Researcher: The starting design is a 91-residue helical minibinder against a bacterial YciI family protein.

Target: MIVVSLSYKVPLDVVEFHSPAHMEWVNDGYAKGLFVASGRKSPRTGGILLSTATLEEVQAAVERDPFNVNGVAAFDIEEFVPTRVAEGYEALLPVTE

Starting binder: SEEEDEDLSEEEKEMYRELIEAYVKGSLIGVEYLREQGAFEEEVEELEEEILAIREENLEGAPNYRENFRRIKEIFKRVTELVEEVMRRNQ

Predicted complex (target, then binder):
Amino acid sequence: MIVVSLSYKVPLDVVEFHSPAHMEWVNDGYAKGLFVASGRKSPRTGGILLSTATLEEVQAAVERDPFNVNGVAAFDIEEFVPTRVAEGYEALLPVTE
Amino acid sequence: SEEEDEDLSEEEKEMYRELIEAYVKGSLIGVEYLREQGAFEEEVEELEEEILAIREENLEGAPNYRENFRRIKEIFKRVTELVEEVMRRNQ
Repeated sequence: MIVVSLSYKVPLDVVEFHSPAHMEWVNDGYAKGLFVASGRKSPRTGGILLSTATLEEVQAAVERDPFNVNGVAAFDIEEFVPTRVAEGYEALLPVTE
Repeated sequence: SEEEDEDLSEEEKEMYRELIEAYVKGSLIGVEYLREQGAFEEEVEELEEEILAIREENLEGAPNYRENFRRIKEIFKRVTELVEEVMRRNQ
């Protein structure tokens, strides 16, 4: 499972100018099944996206994020392997077999 | 039109509302920049009037999601072109 943490490098008005294209990129990611969850950080310093795709697939997608292309945010990408989930969250577990 | 949007799920309608609002905000930021520069004043006023009309319709849950998305993206493109022209003049 991949955790993408992005942190804004520019004032919020510059972030908002680039946000429409970033949101289209996010929506495309959901349509392709790339993302399973995403949201803004609190306070509003960036965002987090969660993916069950491969690290390579997520890295390639992040290279095309308008926030990355335009230098709006810094990206931290980590992989972890879920070994335990709460009842009802079994879709987060790795596909065995 | 409302008829073009009949196939949209509630989730898709929310996605359109959020995208339209994002383009509205981005467009208004560009408009503010152009006003501070004193550039294209008549066109900027016309663009802002249309942006705010789209925003009002979008906030009221208006049914023209696809059309308003197309409209606001065209406006954002035009605002971006004007901003880029001003930046070229200031080089």

How does it sit?

Modeller: It lies against a helical stretch of the target. From binder helix 2, M15, L19, A22, Y23 and I29 cover target residues D13, E16, P20, M23, E24 and N27. From helix 4, F76 meets target F17 and K73 pairs with target E24. All structures and outcomes here are computed, with no experiment to confirm them. Every replacement is in the binder, and each mutant is compared with the baseline, the best design so far.

Researcher: Y23 touches target P20 and hydrogen-bonds to target E24, which also forms a salt bridge with K73. What do Y23F and K73R do?

Modeller: Predicted affinity decreases, and the mutant has no reliable placement. Both replacements alter partners of E24, so either could be responsible.

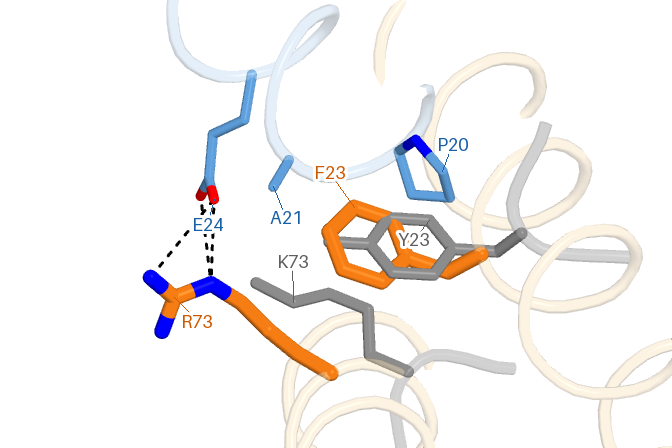
Y23F and K73R near target P20, A21 and E24, with old side chains gray, new ones orange and target residues blue. Dashes in these pictures mark polar contacts in a single prediction; the description keeps to bonds found in a majority of the models.

Researcher: I29 rests on target D13 and E16, and F76 on target F17. What about I29T with F76V?

Modeller: Computed binding goes down sharply, leaving the pose uncertain. Both shrink a hydrophobic side chain, which may strip away packing.

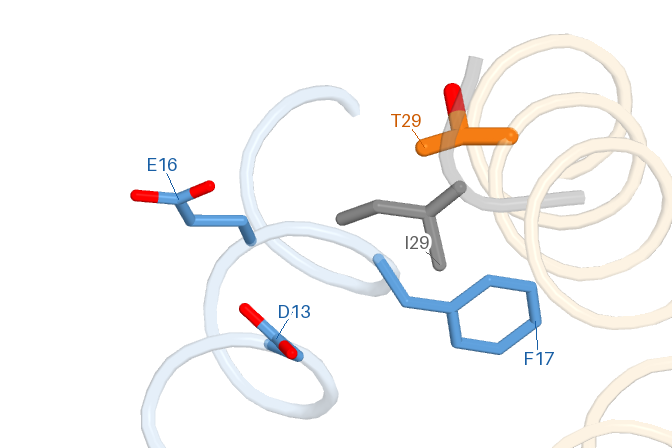
I29T with target D13, E16 and F17.

Researcher: G26 only grazes target E16 and F17. Suppose G26I joins K73R, at the salt bridge to target E24?

Modeller: The pair is predicted to be deleterious, with no dependable pose. Isoleucine may crowd the target, though K73R could also be responsible.

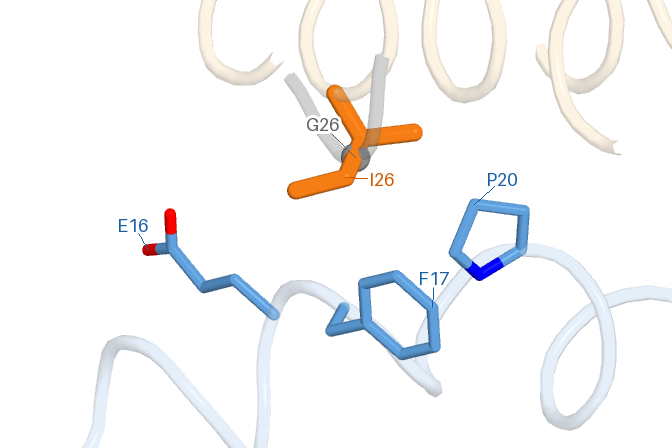
G26I with target E16, F17 and P20.

Researcher: A22 sits against target P20 and M23, and Y23 against target P20 and E24. How do A22G and Y23I fare?

Modeller: Predicted affinity decreases greatly, and the binder's position is unresolved. Losing a methyl group and an aromatic ring together probably weakens the cover over P20.

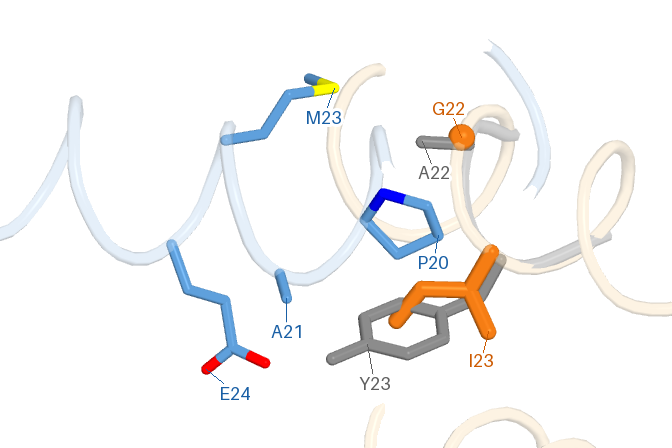
Y23I and A22G, overlaid on the baseline pose, with target P20, A21, M23 and E24.

Researcher: E18 just brushes target M23. What if E18M accompanies Y23L, replacing the hydrogen-bond donor to target E24?

Modeller: Computed binding goes far down, and no trustworthy pose emerges. Leucine cannot make that bond, but the effect of E18M cannot be separated out.

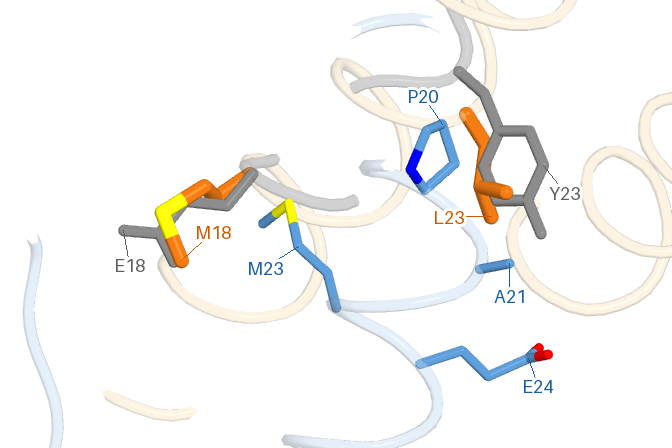
Y23L and E18M with target P20, A21, M23 and E24.

Researcher: And E18V with G26W, where the old residues lightly touch target M23 and target E16 and F17, respectively?

Modeller: This is predicted to be strongly deleterious, without a settled placement. Tryptophan may be too large for a spot so near the target helix, although valine may contribute.

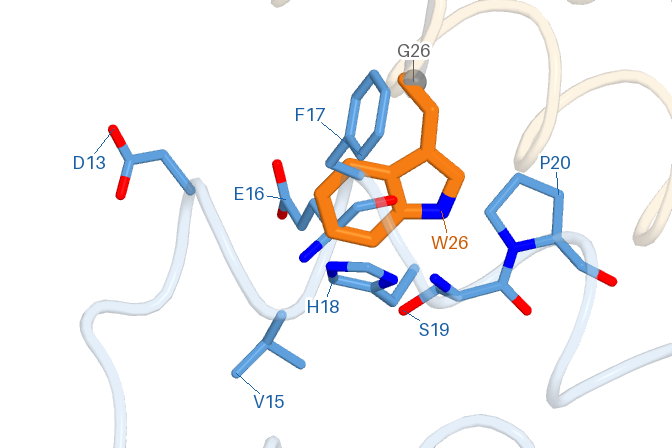
G26W, overlaid on the baseline pose, with target D13 and V15 through P20.

Researcher: What does I29V do alone, given that isoleucine contacts target D13 and E16?

Modeller: Predicted affinity increases greatly, and this becomes the baseline. V29 keeps D13 and touches target F17 in place of E16. Being one carbon smaller but still hydrophobic, it may let the helices fit more snugly.

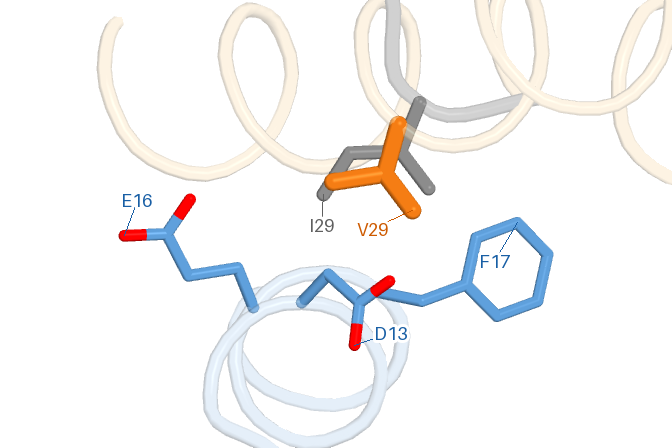
I29V with target D13, E16 and F17.

Researcher: Neither S27 in helix 2 nor R55 in helix 3 consistently touches the target. What about S27G with R55K?

Modeller: Computed binding goes up, and both are carried forward. The new residues also lack steady target contacts, so the contacts do not explain the gain.

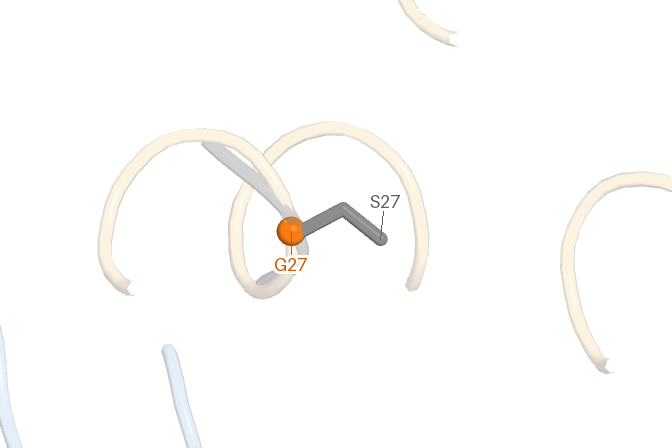
S27G, with no target residue close enough to draw.

Researcher: What happens with E18V by itself, at that faint contact with target M23?

Modeller: Predicted affinity decreases steeply. V18 has no lasting target contact, while binder M15 loses target N27 and A22 loses target P20. Valine is a poor helix former and might disturb helix 2, or the glutamate may help in a way the contacts do not show.

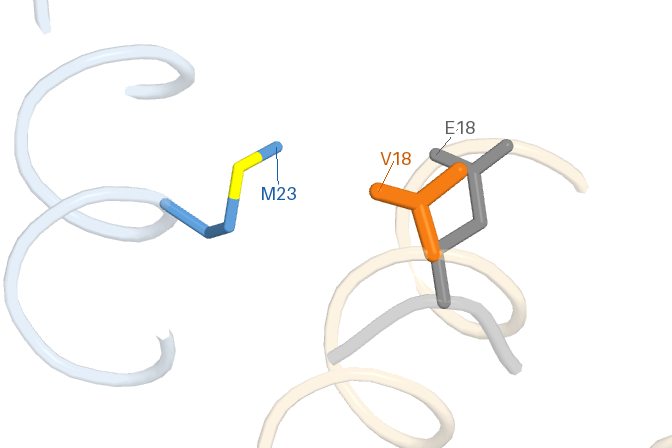
E18V with target M23.

Researcher: L19 lies on target M23 and E24, and F76 now reaches target F17 and P20. How about L19E with F76I?

Modeller: The combination is predicted to be highly deleterious, and the pose is unreliable. It puts a negative charge near E24 and removes an aromatic ring, and either could be costly.

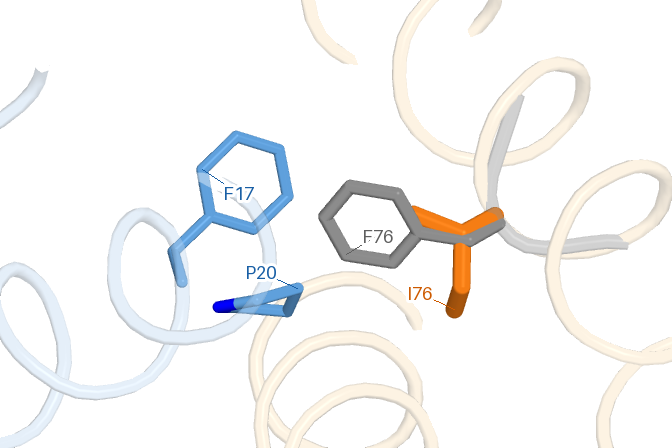
F76I, overlaid on the baseline pose, with target F17 and P20.

Researcher: A22 contacts target P20 and M23, while K25 skims target E16. What follows from A22L with K25R?

Modeller: Computed binding goes down a long way. L22 keeps both contacts, and R25 forms a salt bridge with E16 but approaches the like charges of target R40 and R44. Binder M15 loses target N27, and L19 loses target E24. Leucine may wedge the helices apart, or repulsion may outweigh the new bridge.

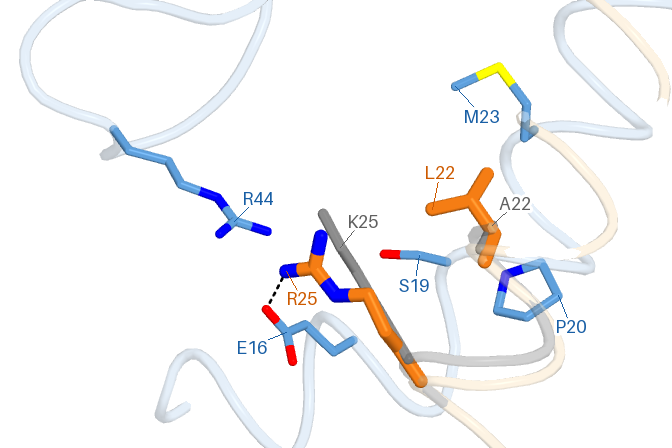
A22L and K25R with target E16, S19, P20, M23 and R44.

Researcher: Y23 touches target P20 and hydrogen-bonds to target E24. What does Y23F do on its own?

Modeller: Predicted affinity decreases greatly. The ring still meets both residues, but the hydrogen bond is gone, and L19 loses E24. Since only a hydroxyl is removed, that bond probably matters a great deal.

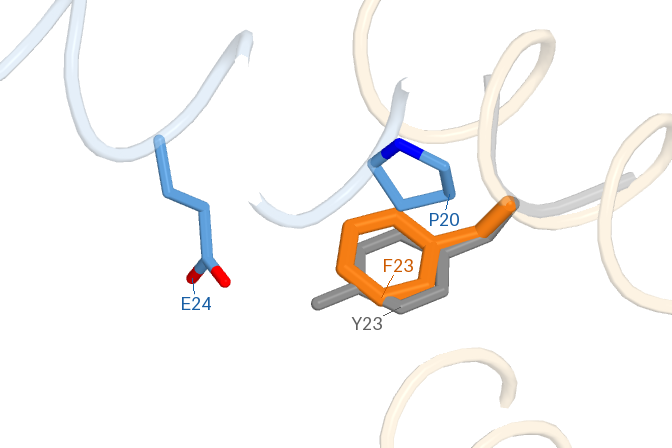
Y23F with target P20 and E24.

Researcher: And Y23F, at those same contacts, together with V29T, where valine rests on target D13?

Modeller: That is predicted to be severely deleterious, with no clear pose. Y23F alone is already costly, so this says little about threonine.

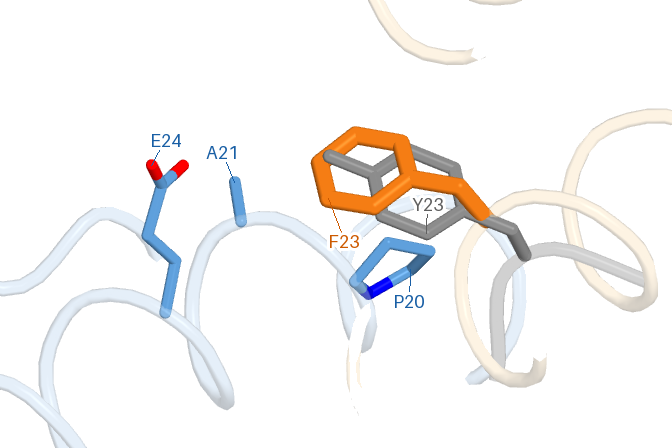
Y23F with target P20, A21 and E24.

Researcher: G26 is barely in reach of target E16 and F17, and T80 leans on F17. What about G26A with T80E?

Modeller: Predicted affinity increases, and both join the baseline. A26 nestles against target F17 and P20, and E80 retains F17, though L19 loses target E24 and F76 loses P20. A methyl may fill a gap too tight for isoleucine or tryptophan and steady the helix, but neither replacement is isolated.

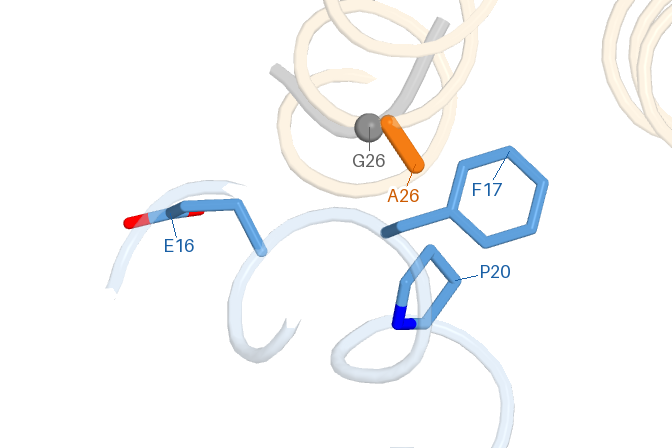
G26A with target E16, F17 and P20.

Researcher: L19 now rests only on target M23. How does L19R fare?

Modeller: Computed binding goes down sharply. R19 still touches M23, but A22 loses target P20, Y23 stops packing against target E24, and the K73 salt bridge breaks. A long, charged side chain seems to unsettle this patch.

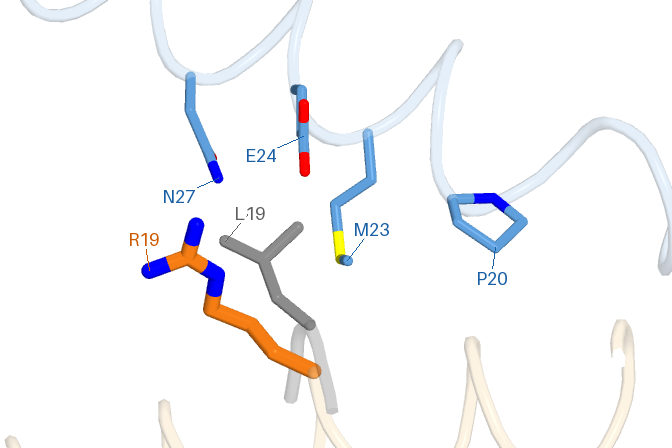
L19R with target P20, M23, E24 and N27.

Researcher: A22 covers target P20 and M23, and E80 touches target F17. What of A22G with E80R?

Modeller: The mutant is predicted to be strongly deleterious. G22 hardly reaches P20 and loses M23, while R80 keeps F17 and binder F69 gains target E24. The missing methyl is a plausible cause, though the charge reversal may matter too.

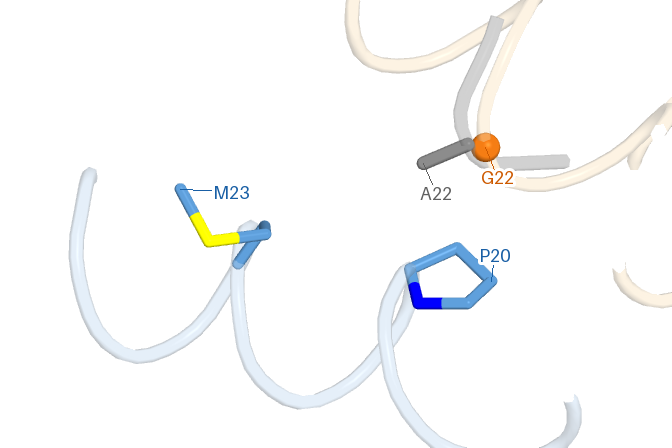
A22G with target P20 and M23.

Researcher: F76 lies against target F17. What does F76L do?

Modeller: Predicted affinity decreases greatly. L76 touches target P20 and no longer F17. That patch apparently needs an aromatic ring, consistent with the earlier mutants carrying valine or isoleucine here.

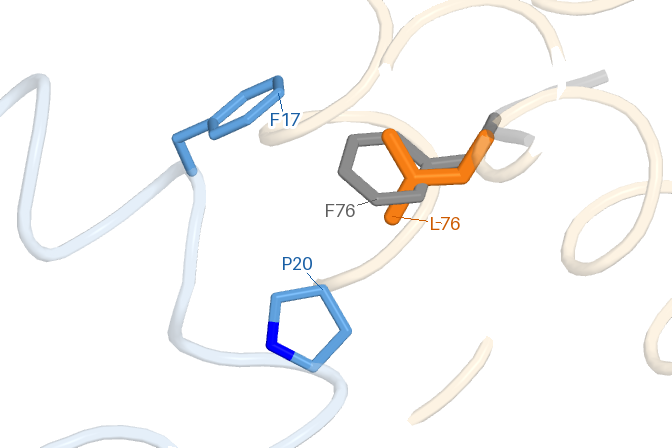
F76L with target F17 and P20.

Researcher: K25 grazes target E16, and K73 pairs with target E24. How about K25N with K73F?

Modeller: Computed binding goes far down, and the placement is uncertain. Both remove positive charges near target glutamates, and phenylalanine offers E24 no polar partner, but their shares are unknown.

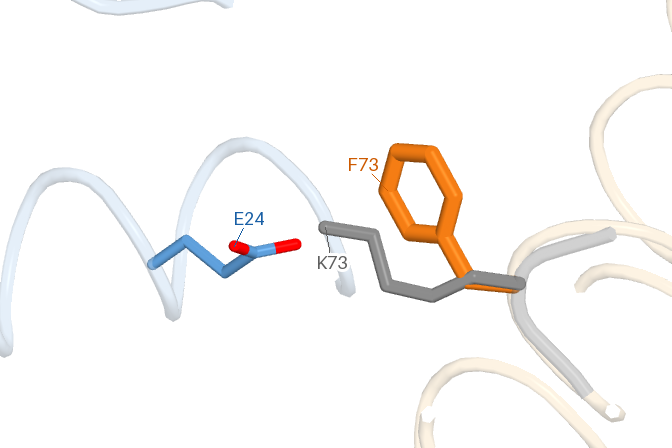
K73F, overlaid on the baseline pose, with target E24.

Researcher: K25 and F69 make only glancing contact with target E16 and E24, respectively. What do K25I and F69Y do?

Modeller: They are predicted to be beneficial, and both are kept. I25 packs against E16, while Y69 touches E24 and hydrogen-bonds to it. L19 regains E24, although Y23 loses its packing there and the K73 salt bridge disappears. The added hydroxyl may take over from lysine, but the isoleucine could also account for the gain.

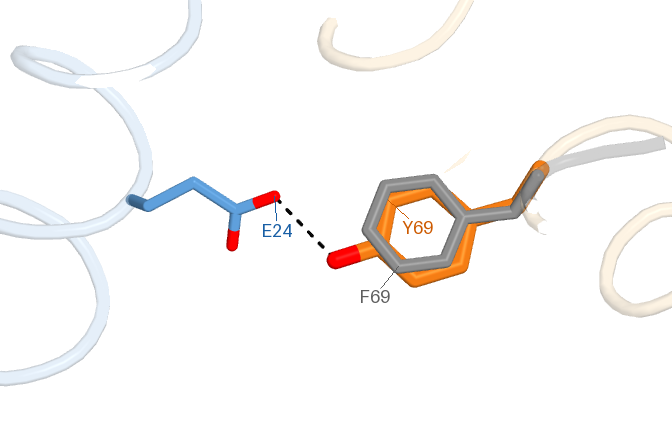
F69Y with target E24.

Researcher: Which design comes out best overall?

Modeller: That mutant, which carries K25I, G26A, S27G, I29V, R55K, F69Y and T80E. Its predicted affinity is far above that of the start, and its interface is modelled with confidence.

Final binder: SEEEDEDLSEEEKEMYRELIEAYVIAGLVGVEYLREQGAFEEEVEELEEEILAIKEENLEGAPNYRENYRRIKEIFKRVEELVEEVMRRNQ

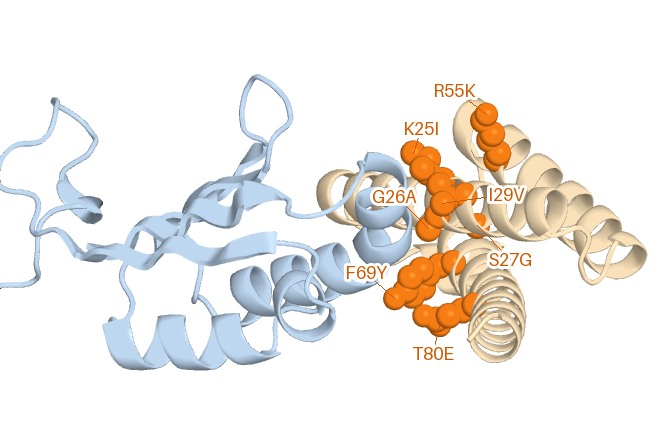
The final complex, with the target pale blue, the binder pale orange and changed side chains as orange spheres.

Researcher: So what does this target want from a binder?

Modeller: The predictions favor close hydrophobic cover of target F17, P20 and M23, with hydrogen-bond donors for target E24. Around F17, that means an aromatic F76 and a compact V29, supported by A26, E80 and V83. Over P20 and M23, it means a small A22 with leucine at 19. Target E24 is best served by Y23, joined in the best design by Y69, while binder M15 and I25 cover target N27 and E16 at the edges.

The clearest things to avoid are removing the Y23 hydroxyl, replacing F76 with leucine, and putting arginine at 19 or valine at 18. Glycine or leucine at 22 and bulky residues at 26 also look unfavorable, though that evidence comes only from paired replacements.